Redesigning a helical minibinder against a Pacificibacter ABM domain

The binder covers a surface of an ABM domain-containing protein from Pacificibacter where a helical stretch runs through a loop into a strand. That surface mixes nonpolar and charged side chains, and the 75-residue binder lays two helices across it. All structures and outcomes here come from a prediction model's judgment of the interface, not from measurement.

Target sequence: MKNIQIVETVTFRSFAGGNPQAVAQASNAMTPFLVRQTGFISRRLPVGDDGIWLDHVQWANMDAAQAAAKAISSAPKAETLLALIDIQSATMRHDTLINAQAT

Starting binder: MDDDDDDDDDDDDNLQFLEIMADLLIKHIARNVRKFKRALDRGSSPKVLEFYAKRIKYLIIQLIKVLRKIKNFFN

Each mutant is compared with the working design, meaning the best one so far. Binder positions 10 to 36 lie in the first helix, and 55 to 69 in the second.

The first mutant, L25I with H28F, is predicted to improve binding. Binder H28 rests against target P76 and E79, whereas F28 packs against A78, E79 and L82. Position 25 goes from packing on target L82 to grazing L82 and I87, and binder L24 picks up target I72. A phenyl ring plausibly suits the nonpolar A78 and L82 better than histidine does, though the two changes are not tested separately. Both enter the working design.

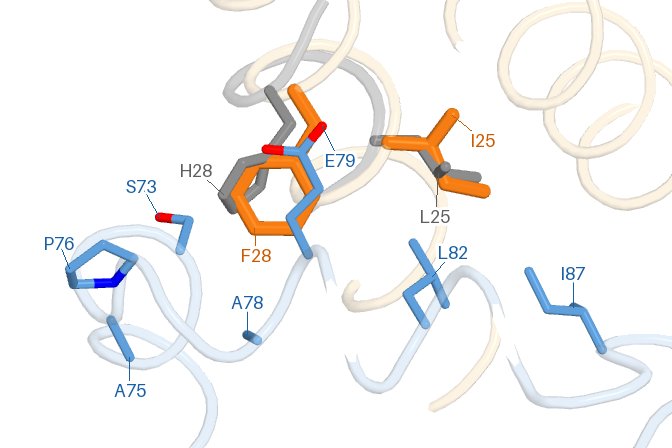
H28F and L25I near target P76, A78, E79, L82 and I87, with old side chains in gray, new ones in orange and target residues in blue. Each close-up shows one of several predicted models, with close polar atoms joined by dashes; the text follows the consensus of the predictions, so the two can differ.

D10R with K35R is predicted to stabilize the complex. Position 10 gives up a salt bridge with target R93 and puts a positive charge beside it, which looks unfavorable. Meanwhile R35 forms a salt bridge with target E79, where K35 has no steady contact, and binder I25 settles against target I87. These gains may outweigh the repulsion, and in later models R10 also pairs with target D95. Both changes are kept.

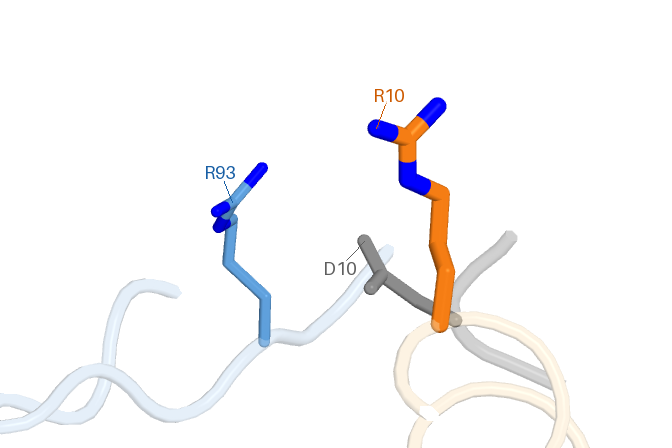
D10R beside target R93.

With L24M, K27F and L59F together, predicted binding is stronger. Binder M24 keeps the leucine's contacts with target I72 and S73 and also reaches L82. F27 trades the lysine's hydrogen bond to target S73 for packing on S74. F59 lies against target E79, L82 and A83, where L59 has no lasting contact, and binder F28 adds target P76. Broader nonpolar coverage of the helical stretch is a reasonable explanation, without singling out any one change. All three are carried forward.

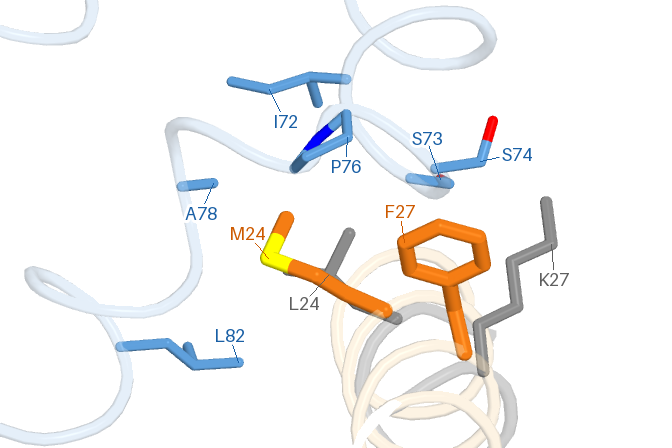
L24M and K27F among target I72, S73, S74, P76, A78 and L82.

The F27W and F28K mutant is far less likely to bind, by the model. It cannot be placed on the target with confidence, so there are no new contacts to read. In the working design, F27 touches target S74 and F28 covers P76, A78, E79 and L82. Lysine might seem a good partner for E79, but it probably covers the nonpolar neighbors poorly. The bulkier W27 could also contribute. Neither change is kept.

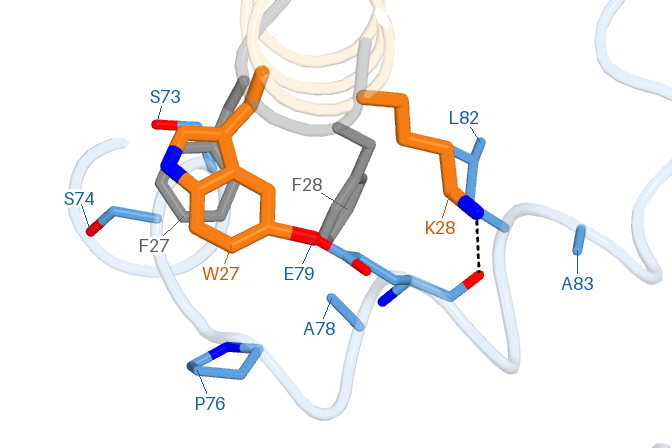
F28K and F27W with target S73, S74, P76, A78, E79, L82 and A83.

R10E with Q62E leaves predicted binding about the same. Binder R10 sits near target R93, hydrogen bonds to the H94 backbone and forms a salt bridge with D95, while E10 holds no steady contact. E62 does what Q62 does, packing on target I87 and hydrogen bonding to Q88. Unless the changes offset each other, the contacts at position 10 seem to count for little. The working design stays as it is.

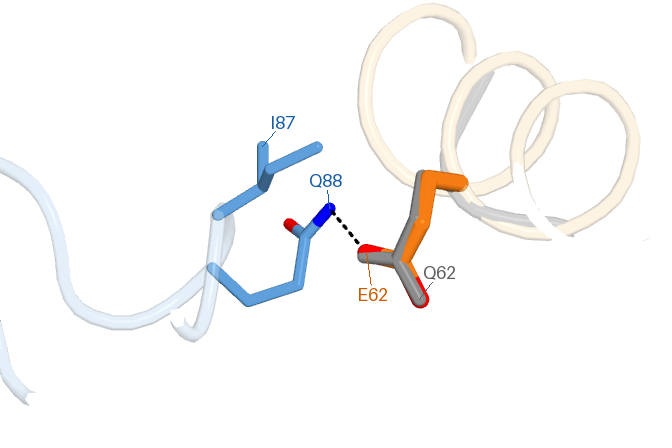
Q62E next to target I87 and Q88.

Restoring two starting residues, with R10D and F59L, is predicted to destabilize the complex severely. D10 makes none of the arginine's contacts, and L59 only brushes target L82 where F59 spans E79, L82 and A83. Binder R31 gains contact with target P76, evidently without compensating. Since an acidic residue at position 10 is tolerated in the previous mutant, the lost ring at 59 is the likelier cause. Both changes are dropped.

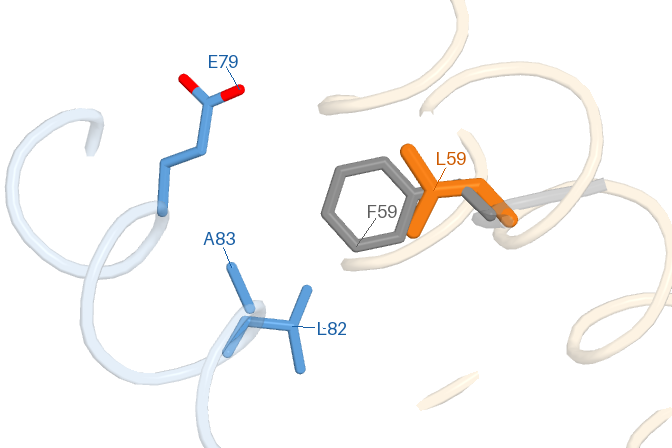
F59L facing target E79, L82 and A83.

Predicted binding is weaker for D13V with R31K. Binder D13 packs on target R93 and hydrogen bonds to H94, including its backbone. Valine has no side-chain group for such bonds and merely grazes M92. K31 likewise only skims target P76 and E79, where R31 makes a salt bridge with E79. Each change removes a polar attachment, so either could be responsible, and neither is adopted.

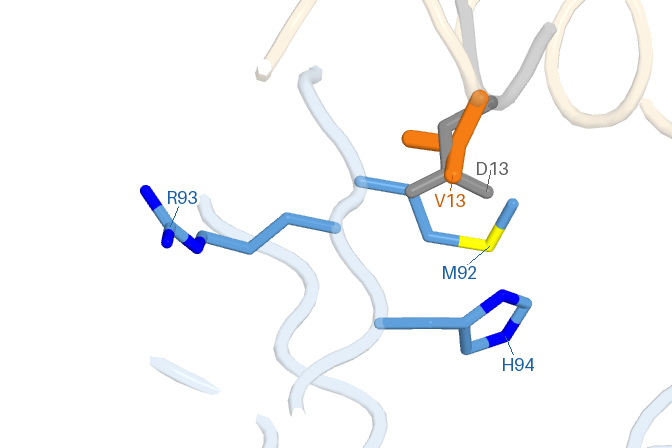
D13V alongside target M92, R93 and H94.

F28D, Q62H and K65M together are predicted to impair binding greatly. Binder D28 loses the ring's contacts with target P76, A78 and L82 and brings a negative charge close to E79. H62 still packs on target I87 but lacks the hydrogen bond to Q88, while M65 touches Q88 as the lysine does. Binder R31 again gains contact around target P76. Lost packing plus repulsion makes D28 the leading suspect, and the mutant is set aside.

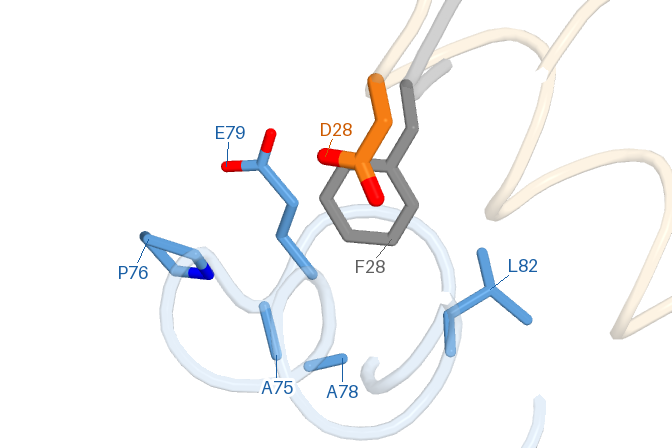
F28D among target A75, P76, A78, E79 and L82.

R55Q with Y58W makes no real difference to predicted binding. Binder Q55 retains only a faint contact with target E79 in place of a salt bridge. W58 stays on target F15 but loses the tyrosine's packing on I87 and its hydrogen bond to the I85 backbone. Binder F17 also lets go of target T91, and binder Q62 of I87 and Q88. The contacts do not explain why so many losses cost so little. The working design keeps R55 and Y58.

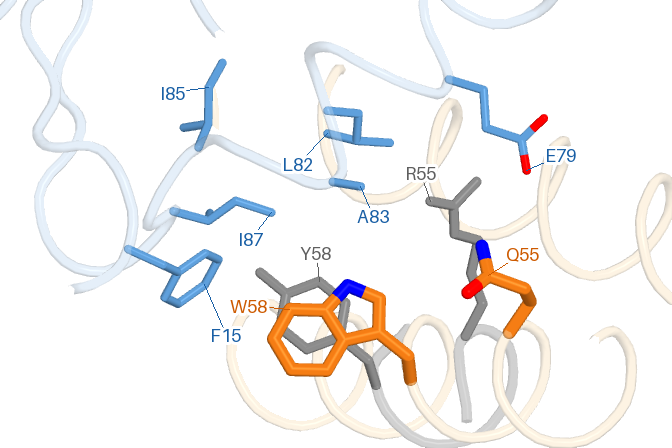
Y58W and R55Q with target F15, E79, L82, A83, I85 and I87.

Combining D13M with F28K makes the binder much less likely to bind, by the model. No reliable placement emerges. The changes remove both the aspartate that bonds to target H94 and the ring that covers P76 through L82, so they may loosen two separate parts of the first helix's grip. F28K again accompanies a large drop, though again with a partner. Neither is retained.

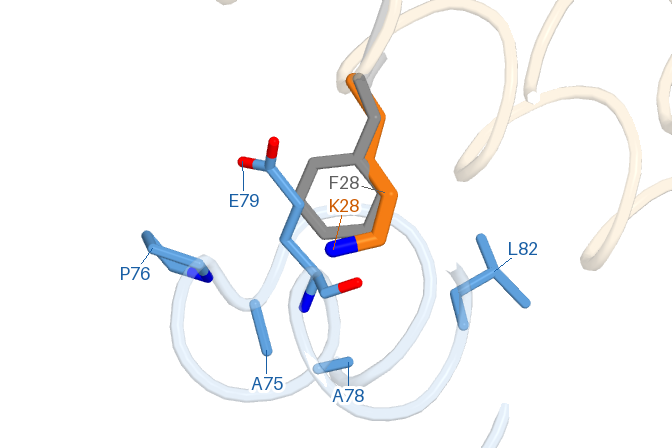
F28K, with the mutant laid onto the earlier design's pose, near target A75, P76, A78, E79 and L82.

For Q16S with F28R, predicted binding is far weaker. The short S16 loses the glutamine's packing on target M92. R28 hydrogen bonds to the backbone of target A75 and lies against E79, but leaves P76, A78 and L82. Even with E79 close by, a positive charge appears to be a poor exchange for nonpolar packing, although the loss at 16 may add to the damage. The working design is unchanged.

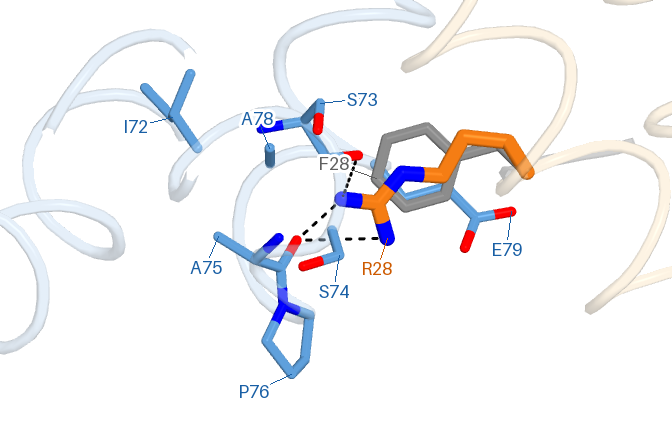
F28R beside target I72, S73, S74, A75, P76, A78 and E79.

F17L with F36H is predicted to stabilize the complex. Binder L17 keeps the phenylalanine's packing on target A90, T91 and M92 while giving up V10, and binder N14 gains a hydrogen bond to the M92 backbone. Position 36 has no steady target contact before or after. Perhaps the smaller leucine lets the helix sit better against the strand, but an indirect effect of H36 cannot be excluded. Both changes join the working design.

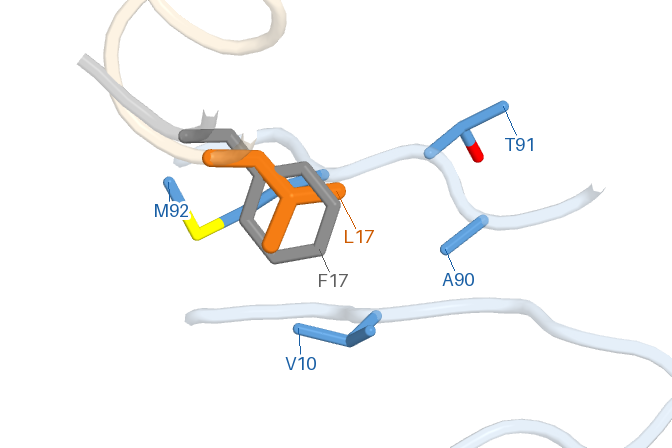
F17L against target V10, A90, T91 and M92.

I20L with R55Q is predicted to impair binding. Binder L20 extends from target A69 to I72 and S73, but Q55 again forfeits the salt bridge with E79, and binder Q62 loses its hydrogen bond to target Q88. R55Q is tolerated alongside Y58W, so L20 may fit less well despite touching more, or the salt bridge may matter more in this setting. Both are discarded.

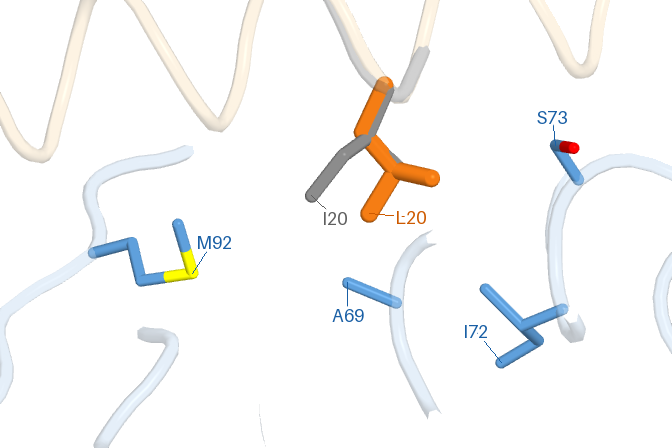
I20L near target A69, I72, S73 and M92.

The L17T and F27R mutant is predicted to destabilize the complex sharply. The model finds no dependable arrangement of the two chains. In the working design, L17 packs on target A90, T91 and M92, and F27 on S74 and P76. A shorter, more polar threonine and a charged arginine would presumably cover those surfaces less well, but their shares of the loss are unknown. L17 and F27 stay.

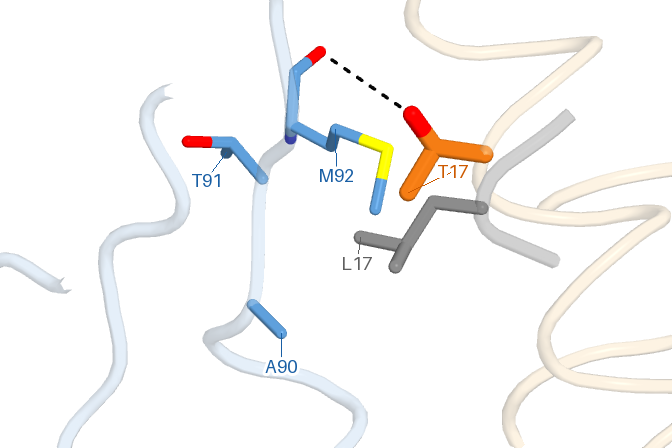
L17T beside target A90, T91 and M92.

With L17N and F28W, predicted binding is much weaker. Here too the binder's position is uncertain. Asparagine puts a polar amide where leucine meets the target strand, and tryptophan may be too large for the space phenylalanine fills between target P76 and L82. Because L17N could account for the drop alone, this does not settle whether a larger ring is tolerated at 28. Neither change goes forward.

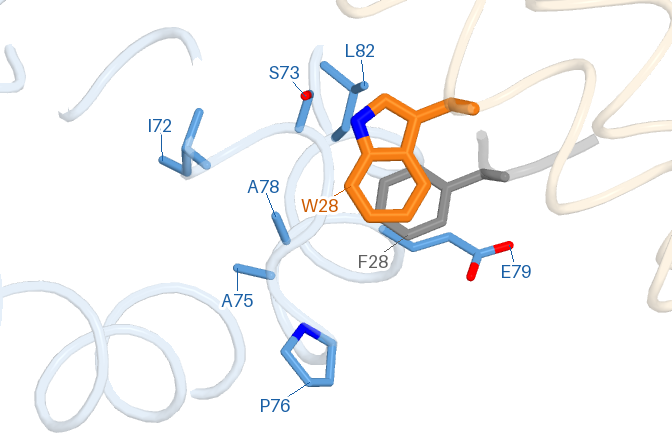
F28W among target I72, S73, A75, P76, A78, E79 and L82.

D13Y with R35F is less likely to bind, by the model. Binder Y13 still packs on target R93 but loses the aspartate's packing and hydrogen bonds at H94. R35 by now only grazes target E79, and F35 has no steady contact. Binder R10 also moves away from target R93, and that relief of repulsion does not rescue the mutant. As with valine at 13, the lost bonds to H94 are the most plausible cause. The mutant is not kept.

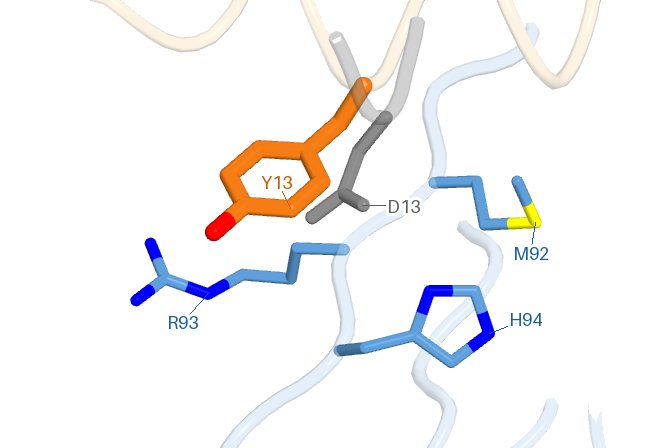
D13Y with target M92, R93 and H94.

The best design overall is therefore the one reached with F17L and F36H, which also carries D10R, L24M, L25I, K27F, H28F, K35R and L59F. Its predicted binding is far stronger than that of the starting binder, and the model is confident in its interface.

Final binder: MDDDDDDDDRDDDNLQLLEIMADMIIFFIARNVRRHKRALDRGSSPKVLEFYAKRIKYFIIQLIKVLRKIKNFFN

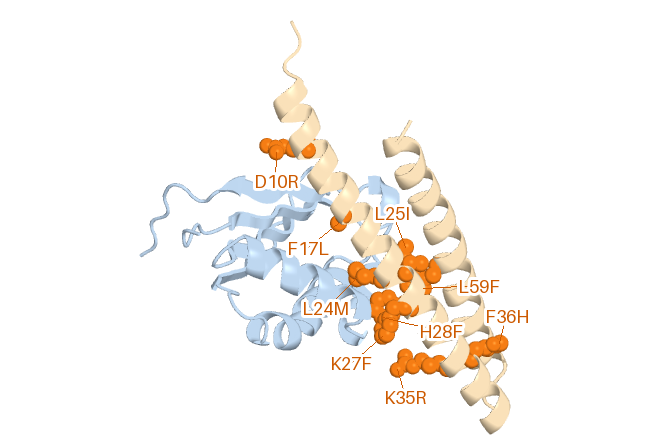
The whole final complex, with the target in pale blue, the binder in pale orange and side chains that differ from the start as orange spheres.

The predictions favor nonpolar coverage of the target's helical stretch, with phenylalanine at binder position 28 over P76, A78, E79 and L82, and another at 59 over E79, L82 and A83. M24 and F27 extend that coverage across target I72 to P76. At the strand, they favor leucine at 17 against target A90 to M92, and aspartate at 13 to hydrogen bond with H94. Binder R31, N32 and R55 supply polar partners for target E79, and Q62 and K69 for Q88, although positions 55 and 62, like 10, appear more forgiving.

Since the changes always come in groups, these preferences are inferences. The predictions argue against a charged residue at 28, a return to leucine at 59, small polar residues at 17, and replacements at 13 that give up the bonds to target H94.